# Fitting a helical minibinder to a Peptidase A2 domain-containing protein

How can a small helical protein cover hydrophobic side chains while accommodating the carboxylates and exposed backbone beside them? Burying carbon tends to pay, but polar groups stripped of water need new partners. This problem arises on our target, a Peptidase A2 domain-containing protein from Bacillota, possibly represented here by a single domain.

Target sequence: MKIRLENGLPIVSLRIEYRDKKIELDNVLIDTGSSNTIIDADLAGDVGIEIDPIKGKAKRMYGVGGESELCYEQPVSRLKIDSKILEEFRLQLGITRETYGFDAILGSDYFISQKSIIDYKTYSIK

Starting binder, 94 residues: MRHLIEYLDVVYIAIRKNPEPADFIVELAKRQLIRKIIEWAEKEKGIKFSKKEKKEITRESGRALQRILNAVKNGDMEEAIKDLKKLAYKVLNR

In silico complex, binder last:
């Protein structure tokens, strides 16, 4: 992944693959201040990630200042992000495009689980 | 059509398990249901809608989607299925 700076924020483009579908996301925020990874629900639907009524649940997330935001958390098996295969990953479905203008937010859960390096010297994620 | 109706059951179960934020689940479901309707219509007609056409269909369908999913939220599944079929065939015959 190559990092672009947009208004001082680290933005990447990445590919998501799920089962037999794939989608390119061009406006993904790198946010190590978030413990969770969130994908816009419409874009998740493009790759066939739908509400899981059995294993999923609505989860309230709190921001600075006490404001809260709802996401739908569910496990997703064999989610591929670029070259990385996540065998079982607790993904958040949210309304990130309308709320923040991002296609997704790539959080610490991804970087920790994949042991990735965010390299601001080369503007890349390894 | 059967897969569309089954999706209404998925949403109903999710709302039953998460009753406090049911309106949030309705918002998520609207986004996924219209995509499924468009895909169903494309398959039935053997066509592909353009990106512009999909955006127009989504915009035009907003009130119908809300009505369908409010009926699901209230447990009025017969009404939800009736309104789903009405919307789905409107998209198909576009």
């Amino acid at each position: 992944m190559k990092i672009r700076l947009e208004n001082g924020l680290p933005i990447v483009s990445l590919r998501i693959e799920y089962r037999d579908k794939k989608i390119e996301l061009d406006n993904v925020l790198i946010d190590t201040g978030s413990s969770n990874t969130i994908i816009d629900a419409d874009l998740a639907g493009d790759v066939g990630i739908e509400i899981d009524p059995i294993k999923g649940k609505a989860k309230r997330m709190y921001g600075v200042g006490g404001e809260s935001e709802l996401c739908y958390e569910q496990p997703v098996s064999r989610l591929k992000i670029d070259s990385k295969i996540l065998e079982e990953f607790r993904l958040q479905l949210g309304i990130t495009r309308e709320t923040y203008g991002f296609d997704a937010i790539l959080g610490s859960d991804y970087f920790i689980s994949q042991k990735s390096i965010i390299d601001y010297k080369t503007y890349s994620i390894k | 059509m059967r897969h569309l109706i089954e999706y209404l059951d998925v949403v109903y179960i999710a709302i039953r398990k998460n009753p406090e934020p049911a309106d949030f689940i309705v918002e998520l479901a609207k986004r996924q249901l219209i995509r499924k309707i468009i895909e169903w219509a494309e398959k039935e007609k053997g066509i592909k809608f353009s990106k512009k056409e999909k955006k127009e269909i989504t915009r035009e369908s907003g009130r119908a989607l809300q009505r369908i999913l409010n009926a699901v939220k209230n447990g009025d599944m017969e009404e939800a299925i009736k309104d789903l079929k009405k919307l789905a065939y409107k998209v198909l015959n576009r």

All structures and outcomes here come from a predictive model's assessment of the interface, with no experiment behind them. Each design is compared with the parent sequence, the best so far.

## Design 1: Ala14→Met/Leu28→Phe

The binder's Ala14, in helix 1, touches target Pro53, and its Leu28, in helix 2, rests against target Tyr72. The pair is disfavored by the calculation and dropped.

Both new side chains reach target Ile51 and Tyr72, and Phe28 adds target Ala41 and Leu93. However, binder Asn18, Pro21 and Phe24 lose contacts, suggesting that the added bulk displaces neighbors.

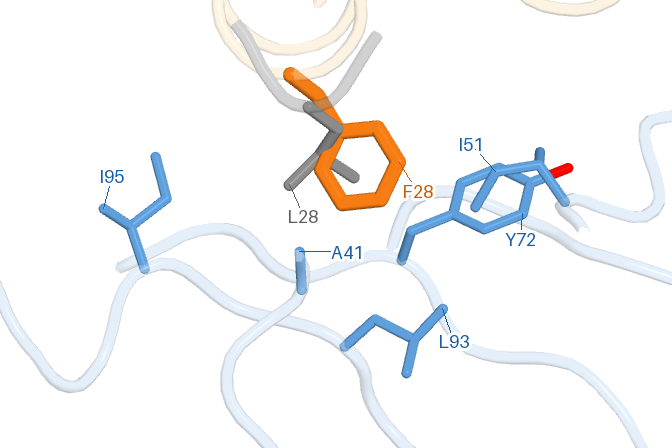
Leu28→Phe, with the old side chain gray, the new one orange, and target residues including Ala41, Ile51 and Tyr72 blue. Here and below, any dashes link polar atoms that lie close in one sampled model; the text goes by what most predictions agree on, which may be fewer bonds.

## Design 2: Gln32→Glu

Gln32, in binder helix 2, lies against target Glu50 and hydrogen-bonds to the backbone of target Ile49 and Ile51. The replacement is expected to give a much stronger binder and is carried forward.

Glu32 keeps the Ile51 bond despite the like charge of Glu50 nearby. Binder Leu28 now reaches Ile51, and binder Arg31 forms a salt bridge with target Asp42. A carboxylate is a good acceptor for a backbone NH, which, with these gains, may outweigh the repulsion.

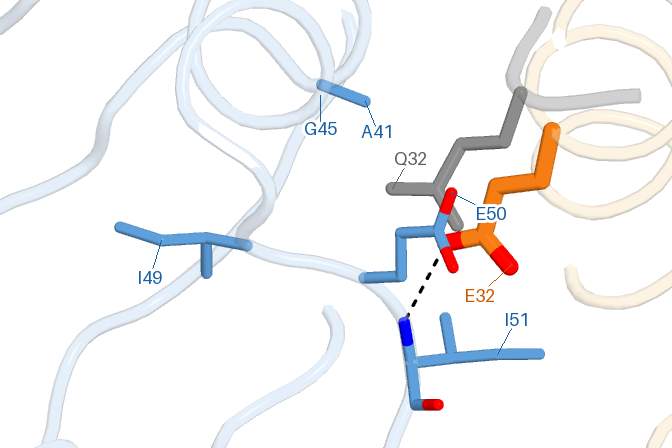
Gln32→Glu beside target Ile49, Glu50 and Ile51.

## Design 3: Glu27→Thr/Arg35→Thr

In binder helix 2, Glu27 only grazes target Ile95. Arg35 bonds to the target's Asp42 backbone, touches its Gly45 and pairs with its Asp46. This design underperforms greatly in silico.

Thr27 remains marginal, while Thr35 makes no lasting contact. The loss of a long cation at an acidic patch is the likelier cause, though neither replacement is tested alone.

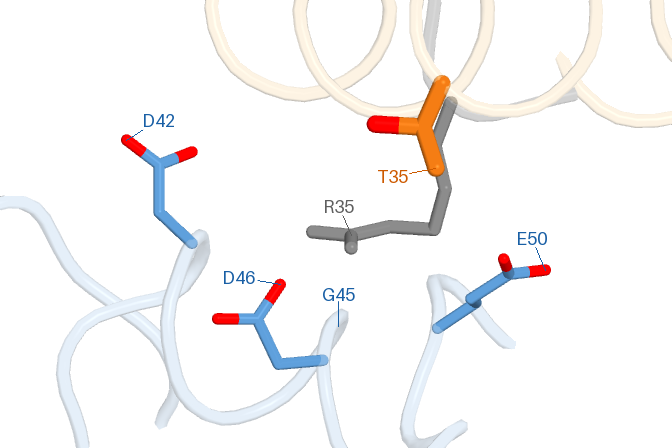
Arg35→Thr with target Asp42, Gly45 and Asp46.

## Design 4: Arg31→Asn

Binder Arg31, in helix 2, forms salt bridges with target Asp42 and Glu98. A weaker binder is expected from this replacement, so arginine stays.

Asn31 hydrogen-bonds to Asp42 but misses Glu98. A short, neutral amide apparently cannot substitute for a charge spanning both acids.

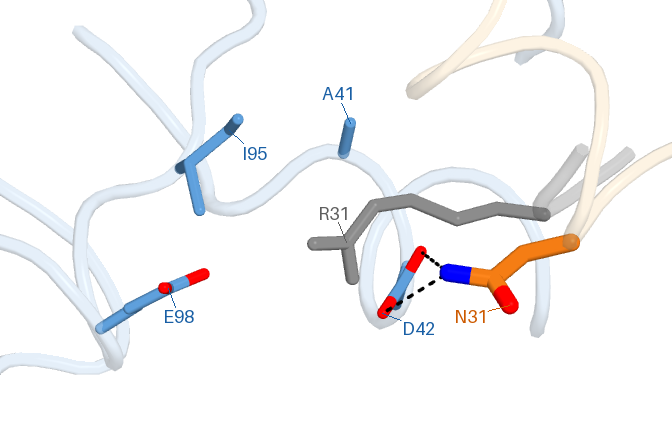
Arg31→Asn with target Asp42, Ile95 and Glu98.

## Design 5: Val10→Leu/Leu28→Trp

Binder Val10, in helix 1, meets target Pro53, while Leu28 sits against target Ile51 and Tyr72. The calculation strongly disfavors the combination.

Leu10 still meets Pro53, and Trp28 spreads onto target Ala41, Ile49, Glu50 and Leu93. Despite some gains elsewhere, binder Phe24 loses target Leu70 and Cys71, and binder Arg31 loses target Glu98. The indole may win its contacts at the expense of more useful ones.

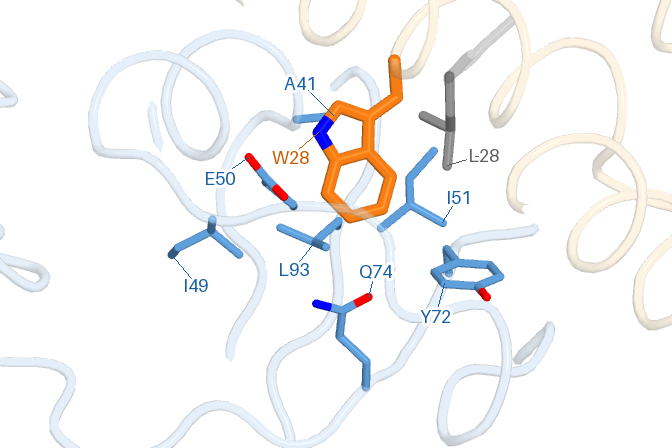
Leu28→Trp among target Ala41, Ile51, Tyr72 and Leu93.

## Design 6: Pro21→Glu/Lys90→Phe

Pro21, in a binder loop, touches target Ala58 and Leu70; Lys90, in helix 4, has no regular target partner. The design outperforms in silico and becomes the parent sequence.

Glu21 touches the same residues, and Phe90 stays off the interface. The contacts leave the gain unexplained.

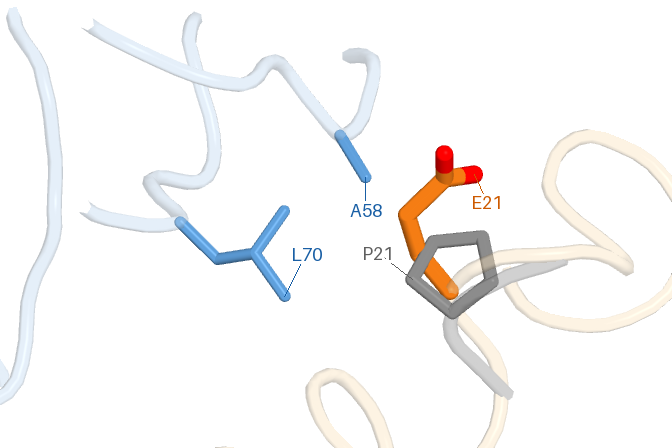
Pro21→Glu beside target Ala58 and Leu70.

## Design 7: Phe24→His

Phe24, in binder helix 2, nestles among target Leu70, Cys71, Tyr72 and Ile95. This design is expected to be a far weaker binder.

His24 keeps Leu70 and hydrogen-bonds to target Arg60 but leaves the rest, while binder Leu28 loses target Ile51. The smaller, polar ring probably covers this hydrophobic patch poorly.

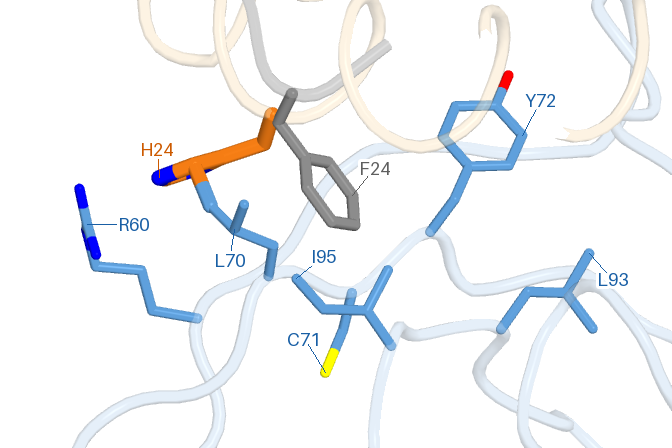
Phe24→His with target Arg60, Leu70, Cys71, Tyr72 and Ile95.

## Design 8: Asn18→His/Leu28→Met

The binder's loop residue Asn18 touches target Lys57 and bonds to the backbone of target Ala58; Leu28 contacts target Ile51 and Tyr72. Together, the replacements are heavily disfavored by the calculation.

His18 preserves its contacts, but Met28 trades leucine's partners for target Ala41 and Leu93, and binder Ile25 also leaves Tyr72. Uncovering Tyr72 may cost more than new polar contacts elsewhere return.

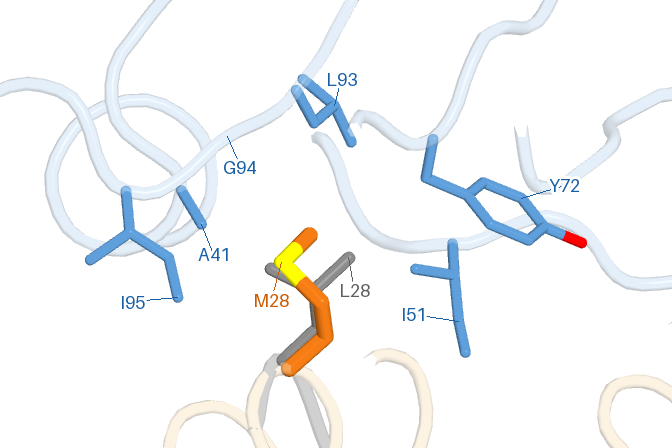
Leu28→Met among target Ala41, Ile51, Tyr72 and Leu93.

## Design 9: Tyr89→Lys

Tyr89, in binder helix 4, makes no persistent target contact. The result is essentially unchanged in silico, and the parent sequence stands. Lys89 also lacks a target partner, which probably explains the indifference.

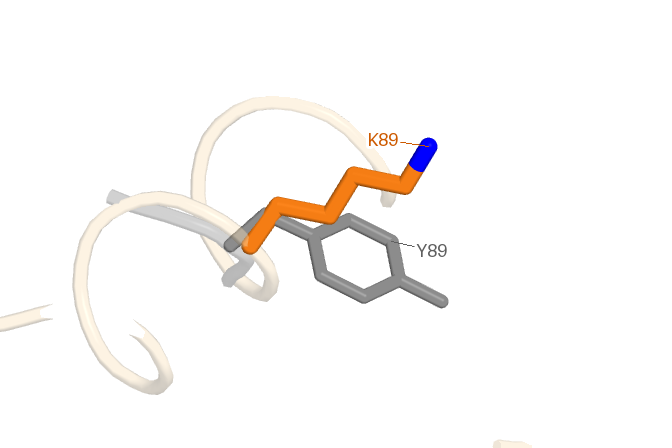
Tyr89→Lys, with no target residue near enough to draw.

## Design 10: Glu32→Asp

Binder Glu32 touches target Glu50 and Ile51, bonding to the latter's backbone. The shorter acid underperforms in silico.

Asp32 stays near the charge of Glu50 but loses Ile51. Binder Arg35 shifts its backbone bond from target Asp42 to Gly45 and loses its bridge to target Asp46. Removing a methylene seems to keep the repulsion without the compensation.

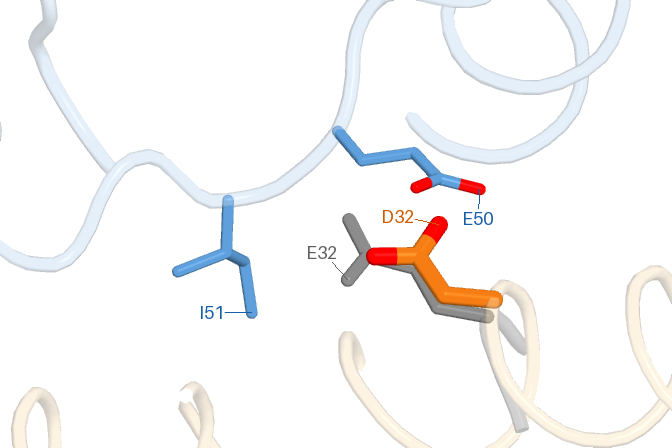
Glu32→Asp beside target Glu50 and Ile51.

## Design 11: Ile5→Lys

Ile5, in binder helix 1, lies outside the interface. The calculation finds little difference, so isoleucine stays. Lys5 likewise does not engage the target.

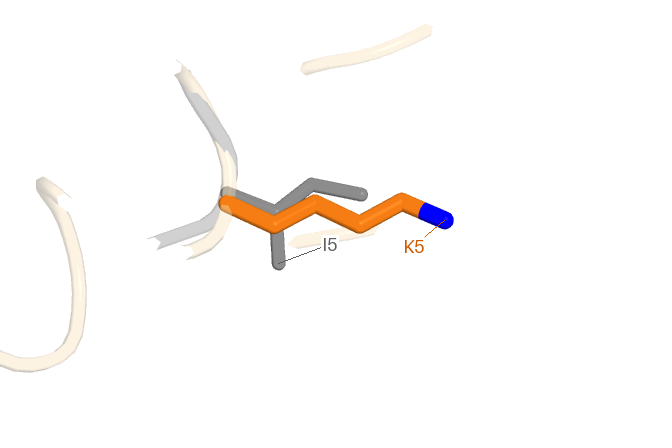
Ile5→Lys, with no target residue within drawing range.

## Design 12: Ile13→Leu/Glu32→Ser

Binder Ile13, in helix 1, leans on target Pro53, and Glu32 bonds to target Ile51. Much weaker binding is predicted for this pair.

Leu13 retains Pro53, but Ser32 merely brushes target Asp42 and Glu50. Binder Leu28 loses target Tyr72, and binder Arg35 its bond to Asp42. Serine is plausibly too short, although Leu13 may contribute.

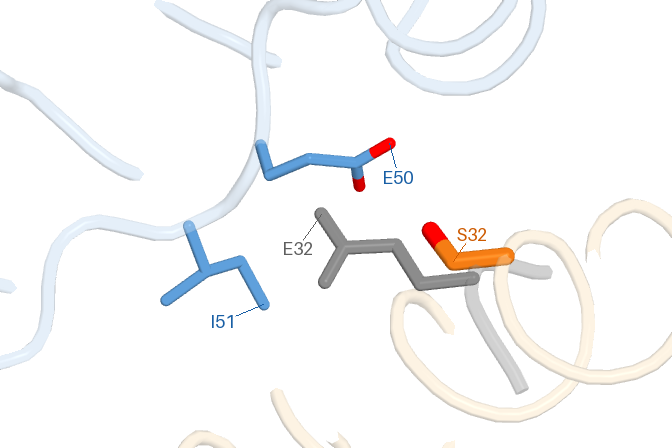
Glu32→Ser with target Glu50 and Ile51.

## Design 13: Glu32→Gln

Binder Glu32, against target Glu50 and Ile51, returns to the starting amide. The reversal is strongly disfavored by the calculation.

Gln32 bonds to the backbone of target Ile49 and Ile51, yet binder Leu28 loses Ile51 and binder Arg31 its bridge to target Asp42. This mirrors Design 2 and, with Design 10, suggests that charge and length both matter.

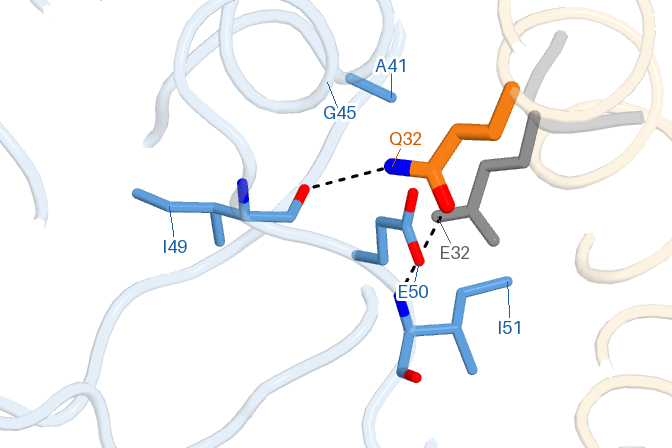
Glu32→Gln beside target Ile49, Glu50 and Ile51.

## Design 14: Ala29→Gly/Arg63→Glu

Neither Ala29, in binder helix 2, nor Arg63, in helix 3, consistently touches the target. The calculation favors this design, which becomes the parent sequence.

The new residues also lack target partners. Binder Val10 gains target Ile51 while binder Ile25 loses target Tyr72, hinting at a small repositioning, but the contacts offer no clear explanation.

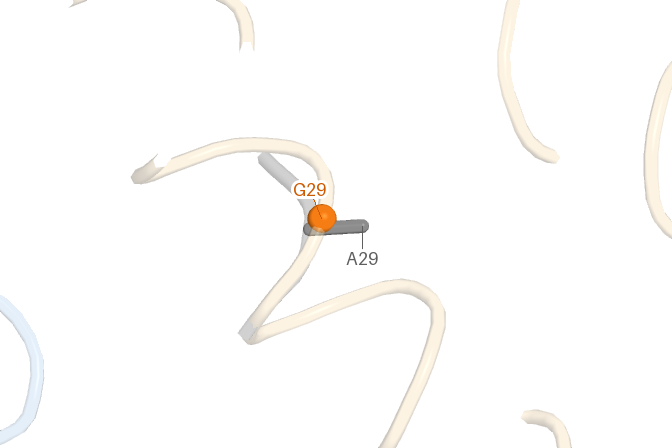
Ala29→Gly, with no target residue close enough to show.

## Design 15: Leu28→Met/Arg31→Lys

Binder Leu28 contacts target Ile51 and Tyr72; Arg31 touches target Ile95 and bridges target Asp42 and Glu98. The design underperforms by a wide margin in silico.

Met28 keeps Ile51 but again exchanges Tyr72 for target Ala41 and Leu93. Lys31 holds only Asp42, and binder Phe24 loses Ile95. Methionine's different shape, lysine's narrower charged tip, or both could be responsible.

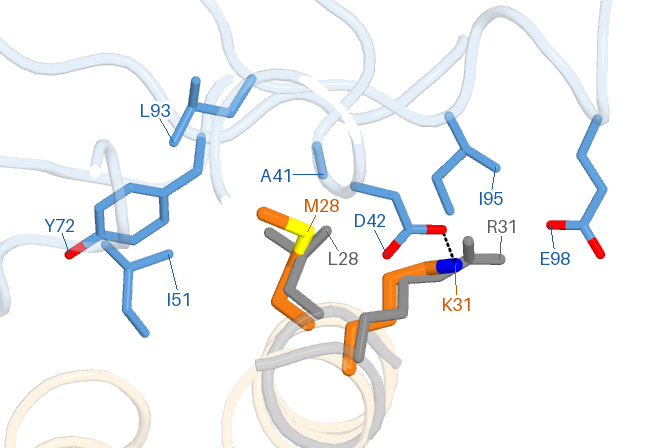
Leu28→Met/Arg31→Lys with target Asp42, Ile51, Tyr72 and Glu98.

## Design 16: Glu21→Asn/Glu32→Gln

Binder Glu21 now touches only target Ala58, while Glu32 meets target Glu50 and Ile51. The result is expected to be a much weaker binder and is dropped.

Asn21 adds target Leu70, and Gln32 again bonds to target Ile49 and Ile51. Binder Arg31 loses target Ile95, and binder Arg35 a bridge to Glu50. Given Design 13, glutamine alone could account for the decline.

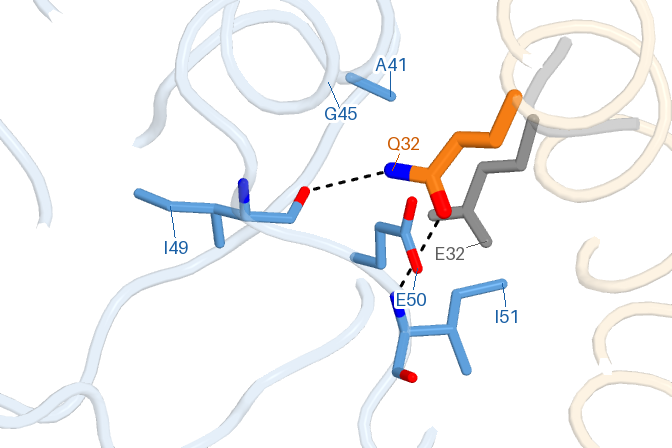
Glu32→Gln with target Ile49, Glu50 and Ile51.

## What this target asks of a binder

Design 14 is the best overall, far outperforming the start in silico with a confidently predicted interface. It carries Pro21→Glu/Ala29→Gly/Gln32→Glu/Arg63→Glu/Lys90→Phe.

Final sequence: MRHLIEYLDVVYIAIRKNPEEADFIVELGKRELIRKIIEWAEKEKGIKFSKKEKKEITRESGEALQRILNAVKNGDMEEAIKDLKKLAYFVLNR

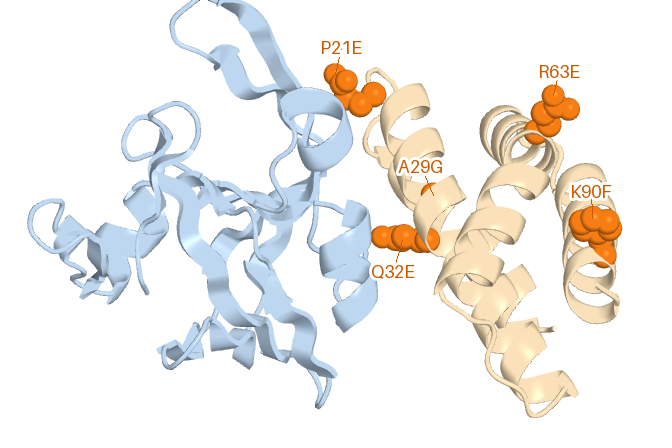
The final complex, with the target pale blue, the binder pale orange, and side chains that differ from the start as orange spheres.

The predictions favor an interface centered on binder helix 2. Phe24 supplies a nonpolar ring for the patch around target Tyr72, and Leu28 a medium, branched side chain beside target Ile51. Arginines at binder positions 31 and 35 reach the target's Asp42, Asp46, Glu50 and Glu98. Position 32 favors glutamate, bonded to the target backbone. Supporting contacts come from binder Val10, Ile13 and Ala14 around target Pro53, from binder Lys17 and Asn18 along the target backbone, and from binder Lys36 at Glu50.

The predictions argue against histidine at binder position 24, shortening the arginines, and shortening or neutralizing Glu32. Designs with Phe, Trp or Met at 28 all underperform, though each carries a second replacement. Extra contacts at one position appear to be a poor trade when they disturb its neighbors.